Target, a bacterial flavin reductase-like domain-containing protein: MFYEPSKNNHGLSRNPFKSCTVPRVIGWISTKNPDGTDNLAPYSQFTNLTFDPPLVIFSANQNVVDDRKNTVKNIERTGEFVYNMVSYDLKDAMNRSSIFEIPEGTKDKFEYSQVTKAPSVLVQAARVAESPVQYECKYVQTIRIPGKDTLATVDCIIGEVIGIHIADEFILPDGKVDICRIKPVARLGYFDFTVVNNSFEMAPPKVSPEKQILVDKGLEGKV

Starting design, an 83-residue minibinder: GETPGQREARALYEDIRADLRAVKANPNLSLNEILEAINEANGDAQQVYSDFYGQFDAPGLKALMEEIRELLREVRALWRRRR

The two are predicted to dock like this:
Amino acid sequence: MFYEPSKNNHGLSRNPFKSCTVPRVIGWISTKNPDGTDNLAPYSQFTNLTFDPPLVIFSANQNVVDDRKNTVKNIERTGEFVYNMVSYDLKDAMNRSSIFEIPEGTKDKFEYSQVTKAPSVLVQAARVAESPVQYECKYVQTIRIPGKDTLATVDCIIGEVIGIHIADEFILPDGKVDICRIKPVARLGYFDFTVVNNSFEMAPPKVSPEKQILVDKGLEGKV
Amino acid sequence: GETPGQREARALYEDIRADLRAVKANPNLSLNEILEAINEANGDAQQVYSDFYGQFDAPGLKALMEEIRELLREVRALWRRRR
């Protein structure tokens, strides 16, 4: 099939766009609230932009009742946020953190999500202690893009990664990070998620025809 | 007439509206029951919008979405006053 998003002429019962930009990294973002407690929420529109300096970007659509997510307001006020990697063991905590309103008597999103605060080194926002990877980020800018209506308006946050935490148990003897043992969770379409628990290597293409045959067969550097 | 996607989105939003109206109309709900309804309505409305976006060109469906937003604001204000 073919369709034009501006005409919404796909003929399907559900919009397929988000189901085709997959697997999506989950930006599990912690920030400091005005009252000194900590916010935590997941954003499945997250990626790195570049590496020198290391930059990340994520986007937050509007709440049904409010124009801007508290994550965005906190970041613009404080100039900082923390990215926390969602391992498979944390999937339920990540899901709990997406709650719109926490119960009275619950201190904050960390308590509701049943995760432990760890202090950051360079920023004030807390880290998820149980997460195997965290980035301490300095706010760079917001790009606010109007949508077709209020719910489609988006705040795109760019951050510079100024501190990186990697749990030592996931650093292999060769210095690589053991992503498949971490088992990060990623978003698919609808309510679907996946977990990264396998990988394959692919060498860059070669000019030599003989070496290119090895690349195409997945054998470059393995003989 | 409505497409199947527009009909499904309408039915889901009508259910959300009915639930929010029931919360407003019931003085005997506990604070936690009101909070559950707020969280369910917000999550469900957001998911319907995401799954069916672009379907709201149908007559009255956009108005229904805006009515749900207003109801949710009212129920959230009720919860905030009682907590």

The site consists mostly of loops. It offers nonpolar side chains, including V64, V65, F100 and L151, along with charged ones such as R14, K18, E101, K148 and D149. The binder has three helices and meets the site chiefly through helix 2, helix 3 and the loop between them. All structures and binding outcomes here are computed rather than measured. Mutations always refer to the binder, and each variant is built on the running best, initially the starting design.

## Variant 1: Q55K/L78E

Binder Q55, in the loop after helix 2, grazes target N8, H10 and L12, while L78 in helix 3 has no persistent partner on the target. With Q55K/L78E, predicted binding comes out about equal to that of the running best. The lysine only brushes target N8 and L12, and the glutamate stays out of the interface. Neither mutation is kept.

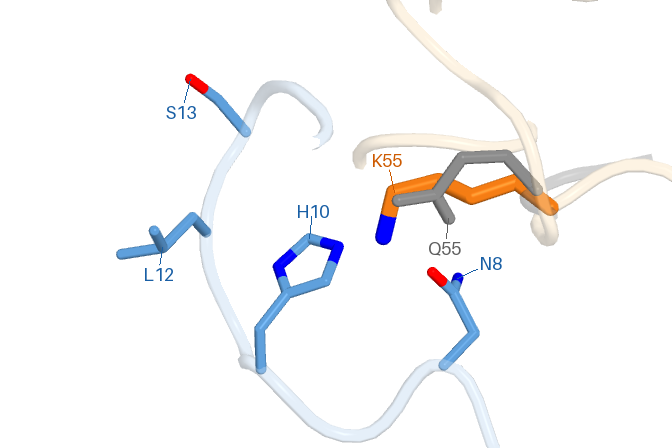
Q55K is shown near target N8, H10, L12 and S13, with the old side chain gray, the new one orange and target residues blue. Each close-up shows one of several predicted models, with close polar atoms joined by dashes; the text follows the consensus of the predictions, so the two can differ.

## Variant 2: R83N

The binder's terminal residue, R83, lightly touches target E104. The R83N variant is set against the running best, and its computed binding is indistinguishable. The asparagine rests against E104, while binder W79 loses contact with target E101, so the two changes may offset each other. R83 stays.

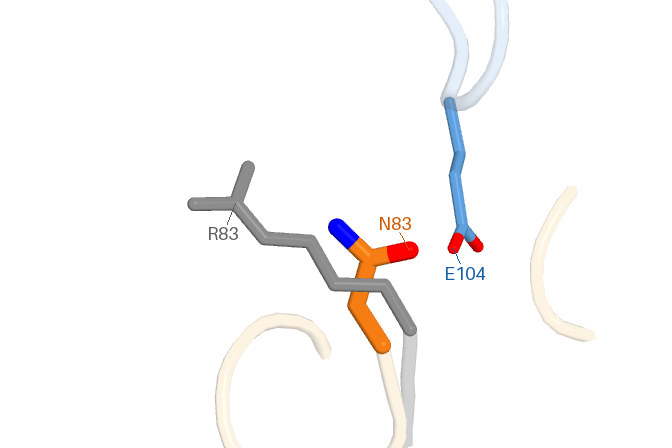
R83N is shown with target E104.

## Variant 3: V48T/Q55H

Binder V48 in helix 2 makes no lasting contact with the target, and Q55 skims target N8, H10 and L12. Together, V48T and Q55H are predicted to favor binding. The histidine forms a hydrogen bond to N8, whereas the threonine remains unengaged. That bond is a plausible cause, although neither mutation is tested alone. Both enter the running best.

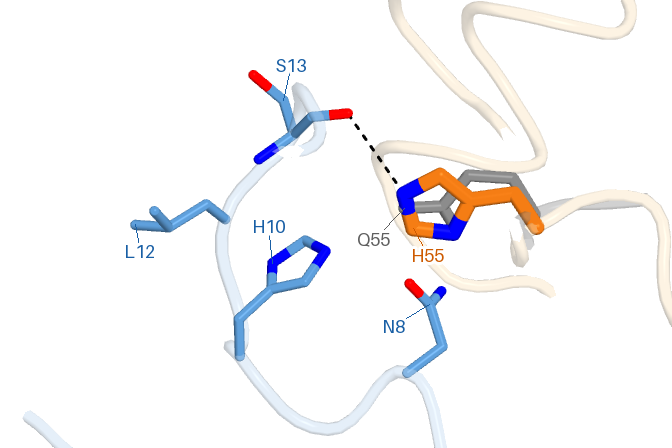
Q55H is shown with target N8, H10, L12 and S13.

## Variant 4: Y53V/D57G

In the binder's loop, Y53 lies against target N15 and hydrogen-bonds to it through both backbone and side chain, while D57 forms a salt bridge with target K148. In the model, Y53V/D57G seems to hurt binding. Valine still touches N15 but makes neither hydrogen bond, and glycine cannot pair with K148. Binder F52, R73 and W79 also lose contacts. Either mutation could be responsible, and both are dropped.

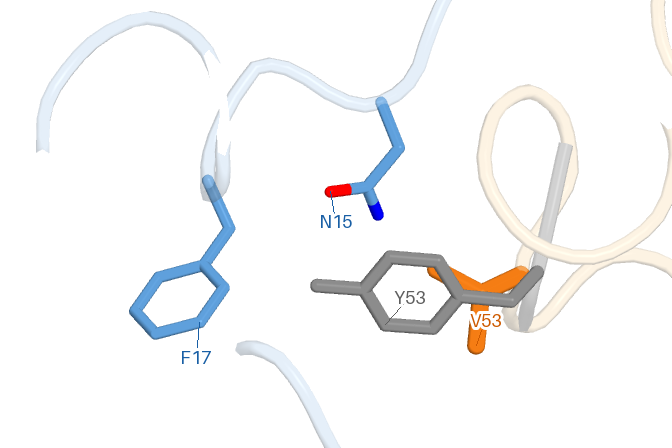
Y53V is shown with target N15 and F17.

## Variant 5: L35V

Binder L35, early in helix 2, leans against target E101 and P103. When L35V shortens this side chain, predicted binding holds. Valine reaches E101 but no longer P103, suggesting that the proline contact contributes little here. The running best retains leucine.

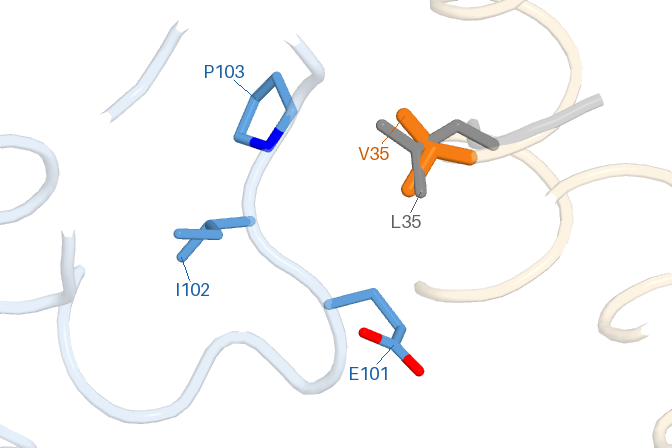
L35V is shown with target E101, I102 and P103.

## Variant 6: E66D

Binder E66 lies in helix 3 without a stable target contact. With E66D, modelled binding comes out stronger than for the running best. The new aspartate sits near target D149, ordinarily an unfavorable pairing of like charges, but binder R69 gains a salt bridge to D149. This bridge may outweigh both the repulsion and the loss of hydrogen bonds from binder Y49 to target D149 and from binder R73 to the target V65 backbone. E66D is carried forward.

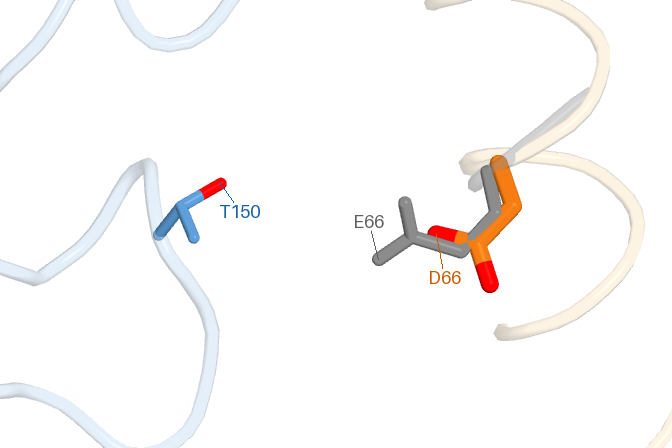
E66D is shown with target T150.

## Variant 7: L35V/R76N

Binder L35 contacts target E101 and P103. In helix 3, binder R76 lies against target F100 and forms salt bridges with D67 and E101. Set against the running best, the L35V/R76N variant has inferior predicted binding. Asparagine touches target V65 and hydrogen-bonds to E101 but cannot form salt bridges, and valine again misses P103. Because L35V alone is neutral in variant 5, losing the long, positive arginine is the likelier cause. The pair is discarded.

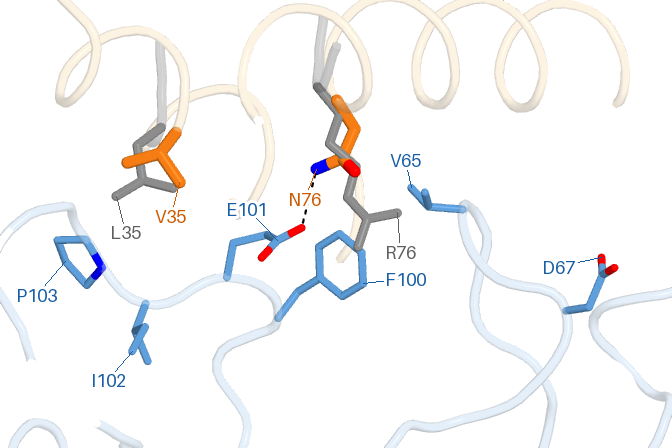
R76N and L35V are shown with target V65, D67, F100, E101, I102 and P103.

## Variant 8: I38P/R73K

Binder I38 in helix 2 sits against target F100, while R73 in helix 3 touches target V65 and pairs with target D66. Within the binding region, I38P/R73K is computed to disfavor binding. Proline scarcely reaches F100, and lysine keeps the V65 contact without the salt bridge. Proline also tends to distort helices, which might explain more distant shifts, such as the broken bridge between binder D51 and target R14. The two effects cannot be separated, and neither mutation is kept.

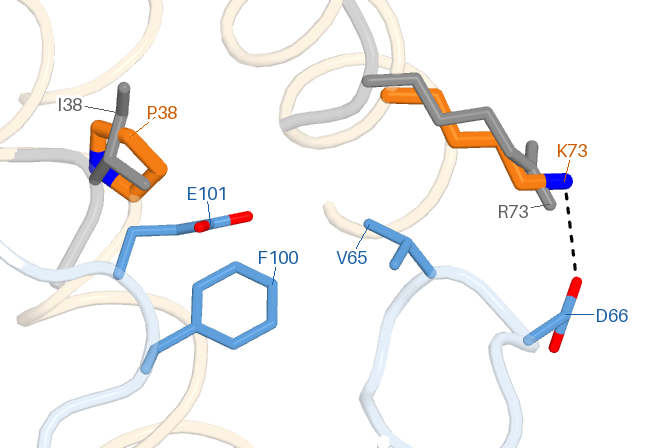
R73K and I38P are shown with target V65, D66, F100 and E101.

## Variant 9: A45E/Q46I

In binder helix 2, A45 brushes target V64 and L151, and its neighbor Q46 rests on V64. A45E/Q46I appears to hurt predicted binding. Glutamate now presses against V64, while isoleucine finds no partner. Binder D51 loses its bridge to target R14, and binder M65 leaves target L151. Placing a charge against a nonpolar patch may be costly, though the lost Q46 contact could also matter. The running best is unchanged.

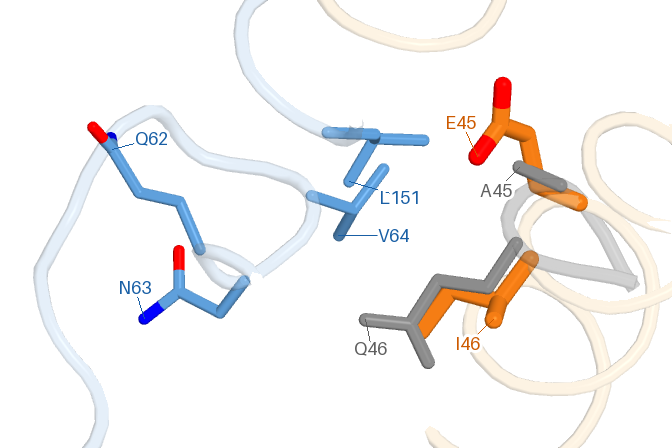
Q46I and A45E are shown with target Q62, N63, V64 and L151.

## Variant 10: Y49Q/L72A

Binder Y49 in helix 2 covers target D149, L151 and A152, and L72 in helix 3 fits against target V64 and V65. As a consequence of Y49Q/L72A, predicted binding worsens sharply. Glutamine retains only L151, and alanine hardly reaches the valines. Binder R69 also trades its bridge with target D149 for one with D67. Reduced nonpolar packing probably explains the drop, although each mutation's share is unknown. Both are rejected.

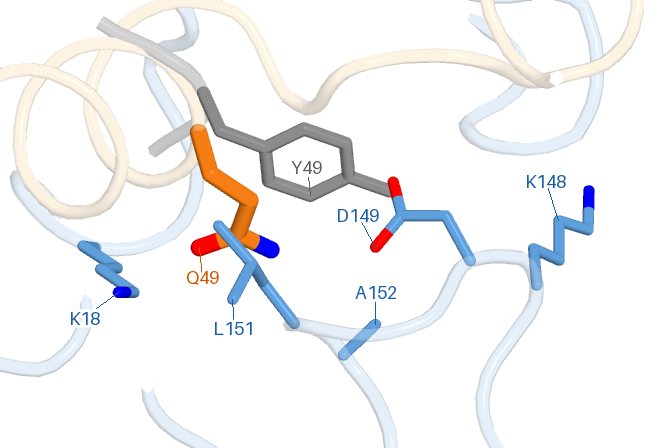
Y49Q is shown with target K18, K148, D149, L151 and A152.

## Variant 11: R80K

Binder R80, late in helix 3, forms a salt bridge with target E101. With R80K, computed binding comes out level with the running best. Lysine makes only glancing contact with E101, so this bridge seems dispensable, perhaps because binder R76 also pairs with that glutamate. The mutation is not adopted.

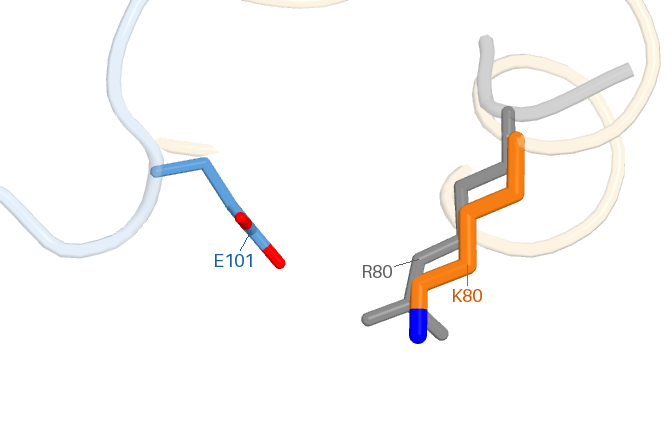
R80K is shown with target E101.

## Variant 12: D57E

Binder D57 pairs with target K148 from the loop between helices 2 and 3. The D57E variant is compared with the running best, and its predicted binding is far inferior. Despite having the same charge, glutamate hardly engages K148. Binder R69 loses its bonds to target D149 and T150, while binder N32 gains contacts at target P103 and E104. Aspartate's shorter reach apparently suits the bridge and may help seat the binder. D57 stays.

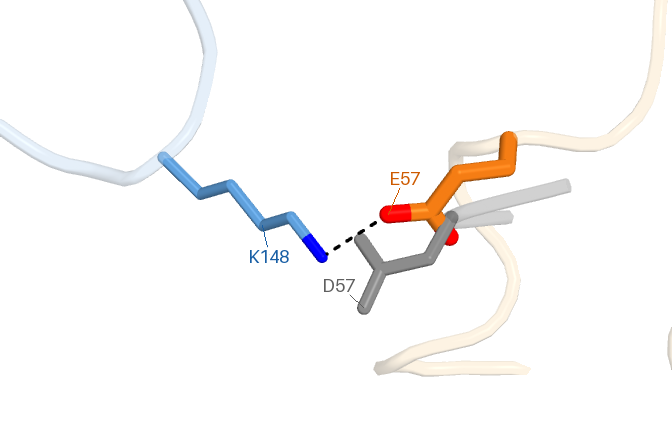
D57E is shown with target K148.

## Variant 13: G5A/D57L

Binder G5 in helix 1 grazes target S13, and D57 supplies the bridge to target K148. G5A/D57L strongly disfavors binding in the model. Neither new residue maintains a target contact, and binder Y49 and F52 lose their respective contacts with target A152 and S13. Loss of the bridge would fit the other mutations at position 57, although G5A may contribute. Neither is retained.

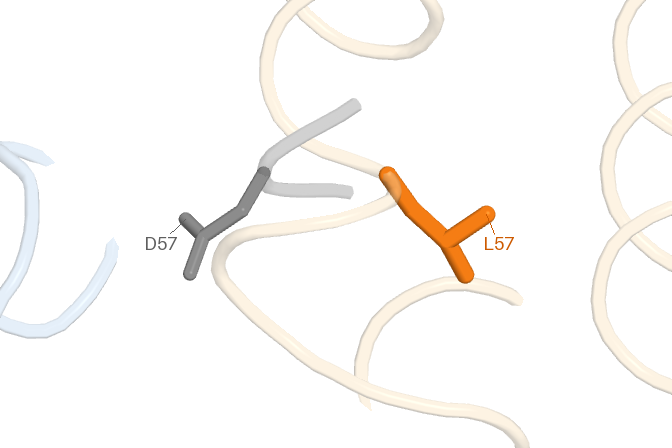
D57L is shown with the old binder laid onto the new pose and no target residue close enough to draw.

## Variant 14: L35V/N42H

Along binder helix 2, L35 meets target E101 and P103, and N42 touches target V64 and F100. L35V/N42H seems to help predicted binding. Histidine keeps both of the asparagine's contacts, adds target N63 and hydrogen-bonds to the V64 backbone. Valine here reaches both E101 and P103. Since L35V alone is neutral on an earlier background, the gain probably comes from histidine, whose ring offers both a packing surface and polar atoms. Both mutations join the running best.

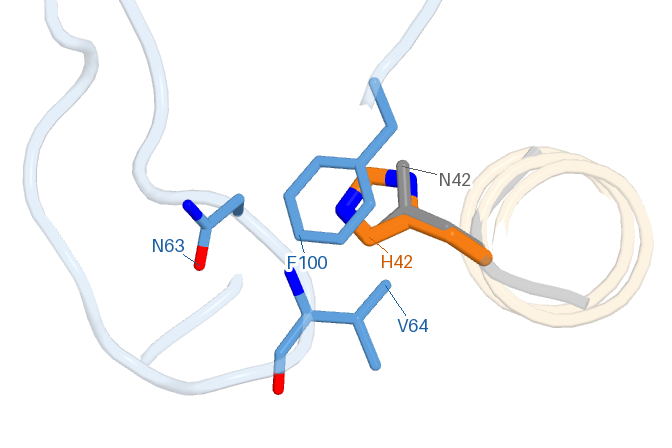
N42H is shown with target N63, V64 and F100.

## Variant 15: R21Q/N32D

Binder R21 in helix 1 has no regular target partner, and N32 in helix 2 lightly touches target P103 and E104. Following R21Q/N32D, modelled binding worsens. Neither new side chain engages the target, and among several shifts elsewhere, binder K62 loses a salt bridge to target D149. Both mutations make the binder more negative, and aspartate may be repelled by target E104, but the cause is uncertain. The pair is set aside.

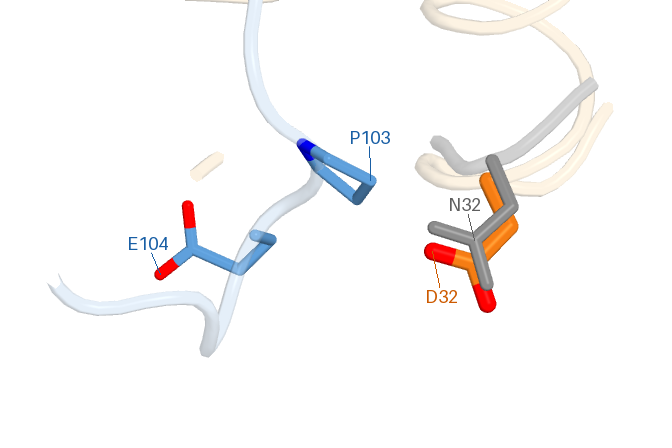
N32D is shown with target P103 and E104.

## Variant 16: S50E/L78I

Binder S50 in helix 2 hydrogen-bonds to target K18, while L78 lies outside the interface. Set beside the running best, the S50E/L78I variant is indistinguishable in predicted binding. Glutamate forms a salt bridge with K18, and isoleucine remains uninvolved. The bridge may gain little over the hydrogen bond because charged groups must shed water to pair. The running best stands.

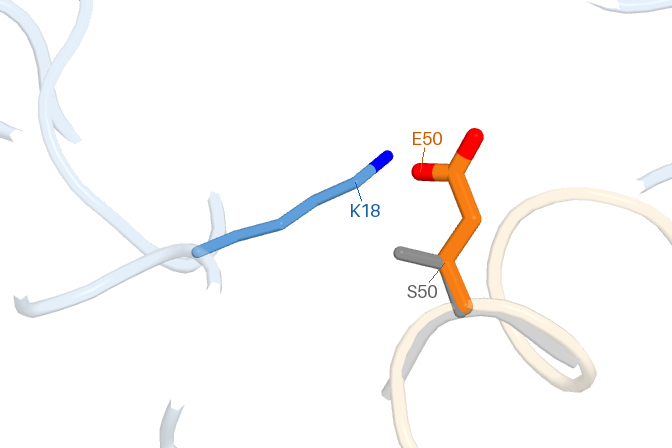
S50E is shown with target K18.

## Variant 17: N26D

Binder N26 sits in the loop between helices 1 and 2, with no sustained target contact. N26D is predicted to disfavor binding strongly. The aspartate is equally unengaged, so its own contacts do not explain the result. Helix 2 may shift: binder N32 gains contacts with target P103 and E104, while binder V35, N39 and H42 lose interactions with target P103, F100 and N63, respectively. N26 is retained.

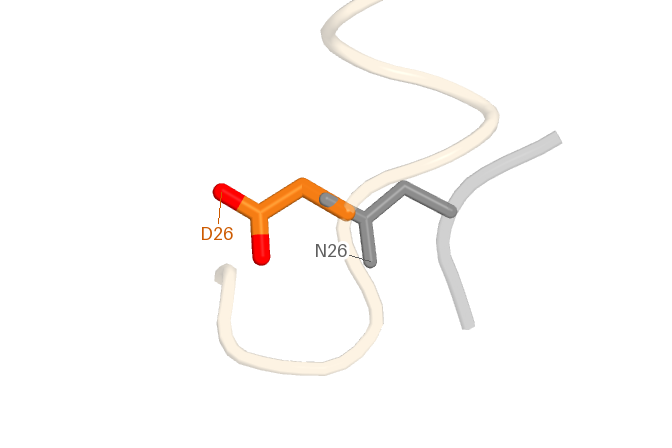
N26D is shown with no target residue close enough to draw.

## The resulting design

The best design overall is variant 14, which carries L35V/N42H/V48T/Q55H/E66D and is predicted to bind far better than the starting design, with a confidently modelled interface.

Its sequence is: GETPGQREARALYEDIRADLRAVKANPNLSLNEIVEAINEAHGDAQQTYSDFYGHFDAPGLKALMDEIRELLREVRALWRRRR

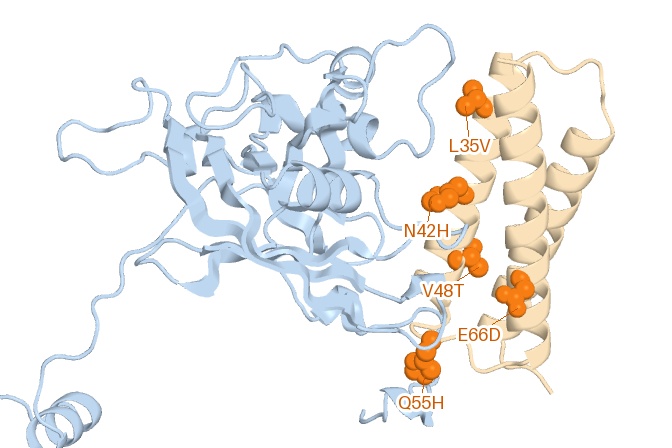
The whole final complex is shown with the target pale blue, the binder pale orange and side chains that differ from the start as orange spheres.

## What this target wants from a binder

The predictions favor substantial nonpolar side chains over the target's hydrophobic patches: binder I38 against target F100, Y49 against target L151 and A152, and L72 against target V64 and V65. The evidence for these positions comes from paired mutations. At binder position 42, the predictions favor histidine, which combines packing with a hydrogen bond to the target backbone.

Around this center, they favor well-placed charges. The clearest case is binder D57 opposite target K148, where even glutamate is a poor substitute. Arginine appears to suit binder position 76, facing target E101, and position 69, whose bridge to target D149 accompanies the favorable E66D mutation. Binder T48 and H55 are favored as a pair, while positions 35, 50, 78, 80 and 83 tolerate the replacements tried.

The predictions argue against shrinking the central side chains, putting proline into helix 2, removing the charge at binder position 76 or placing an acid against target V64. They also caution against aspartate at binder position 26, and possibly 32, even though these positions have little or no direct contact with the target.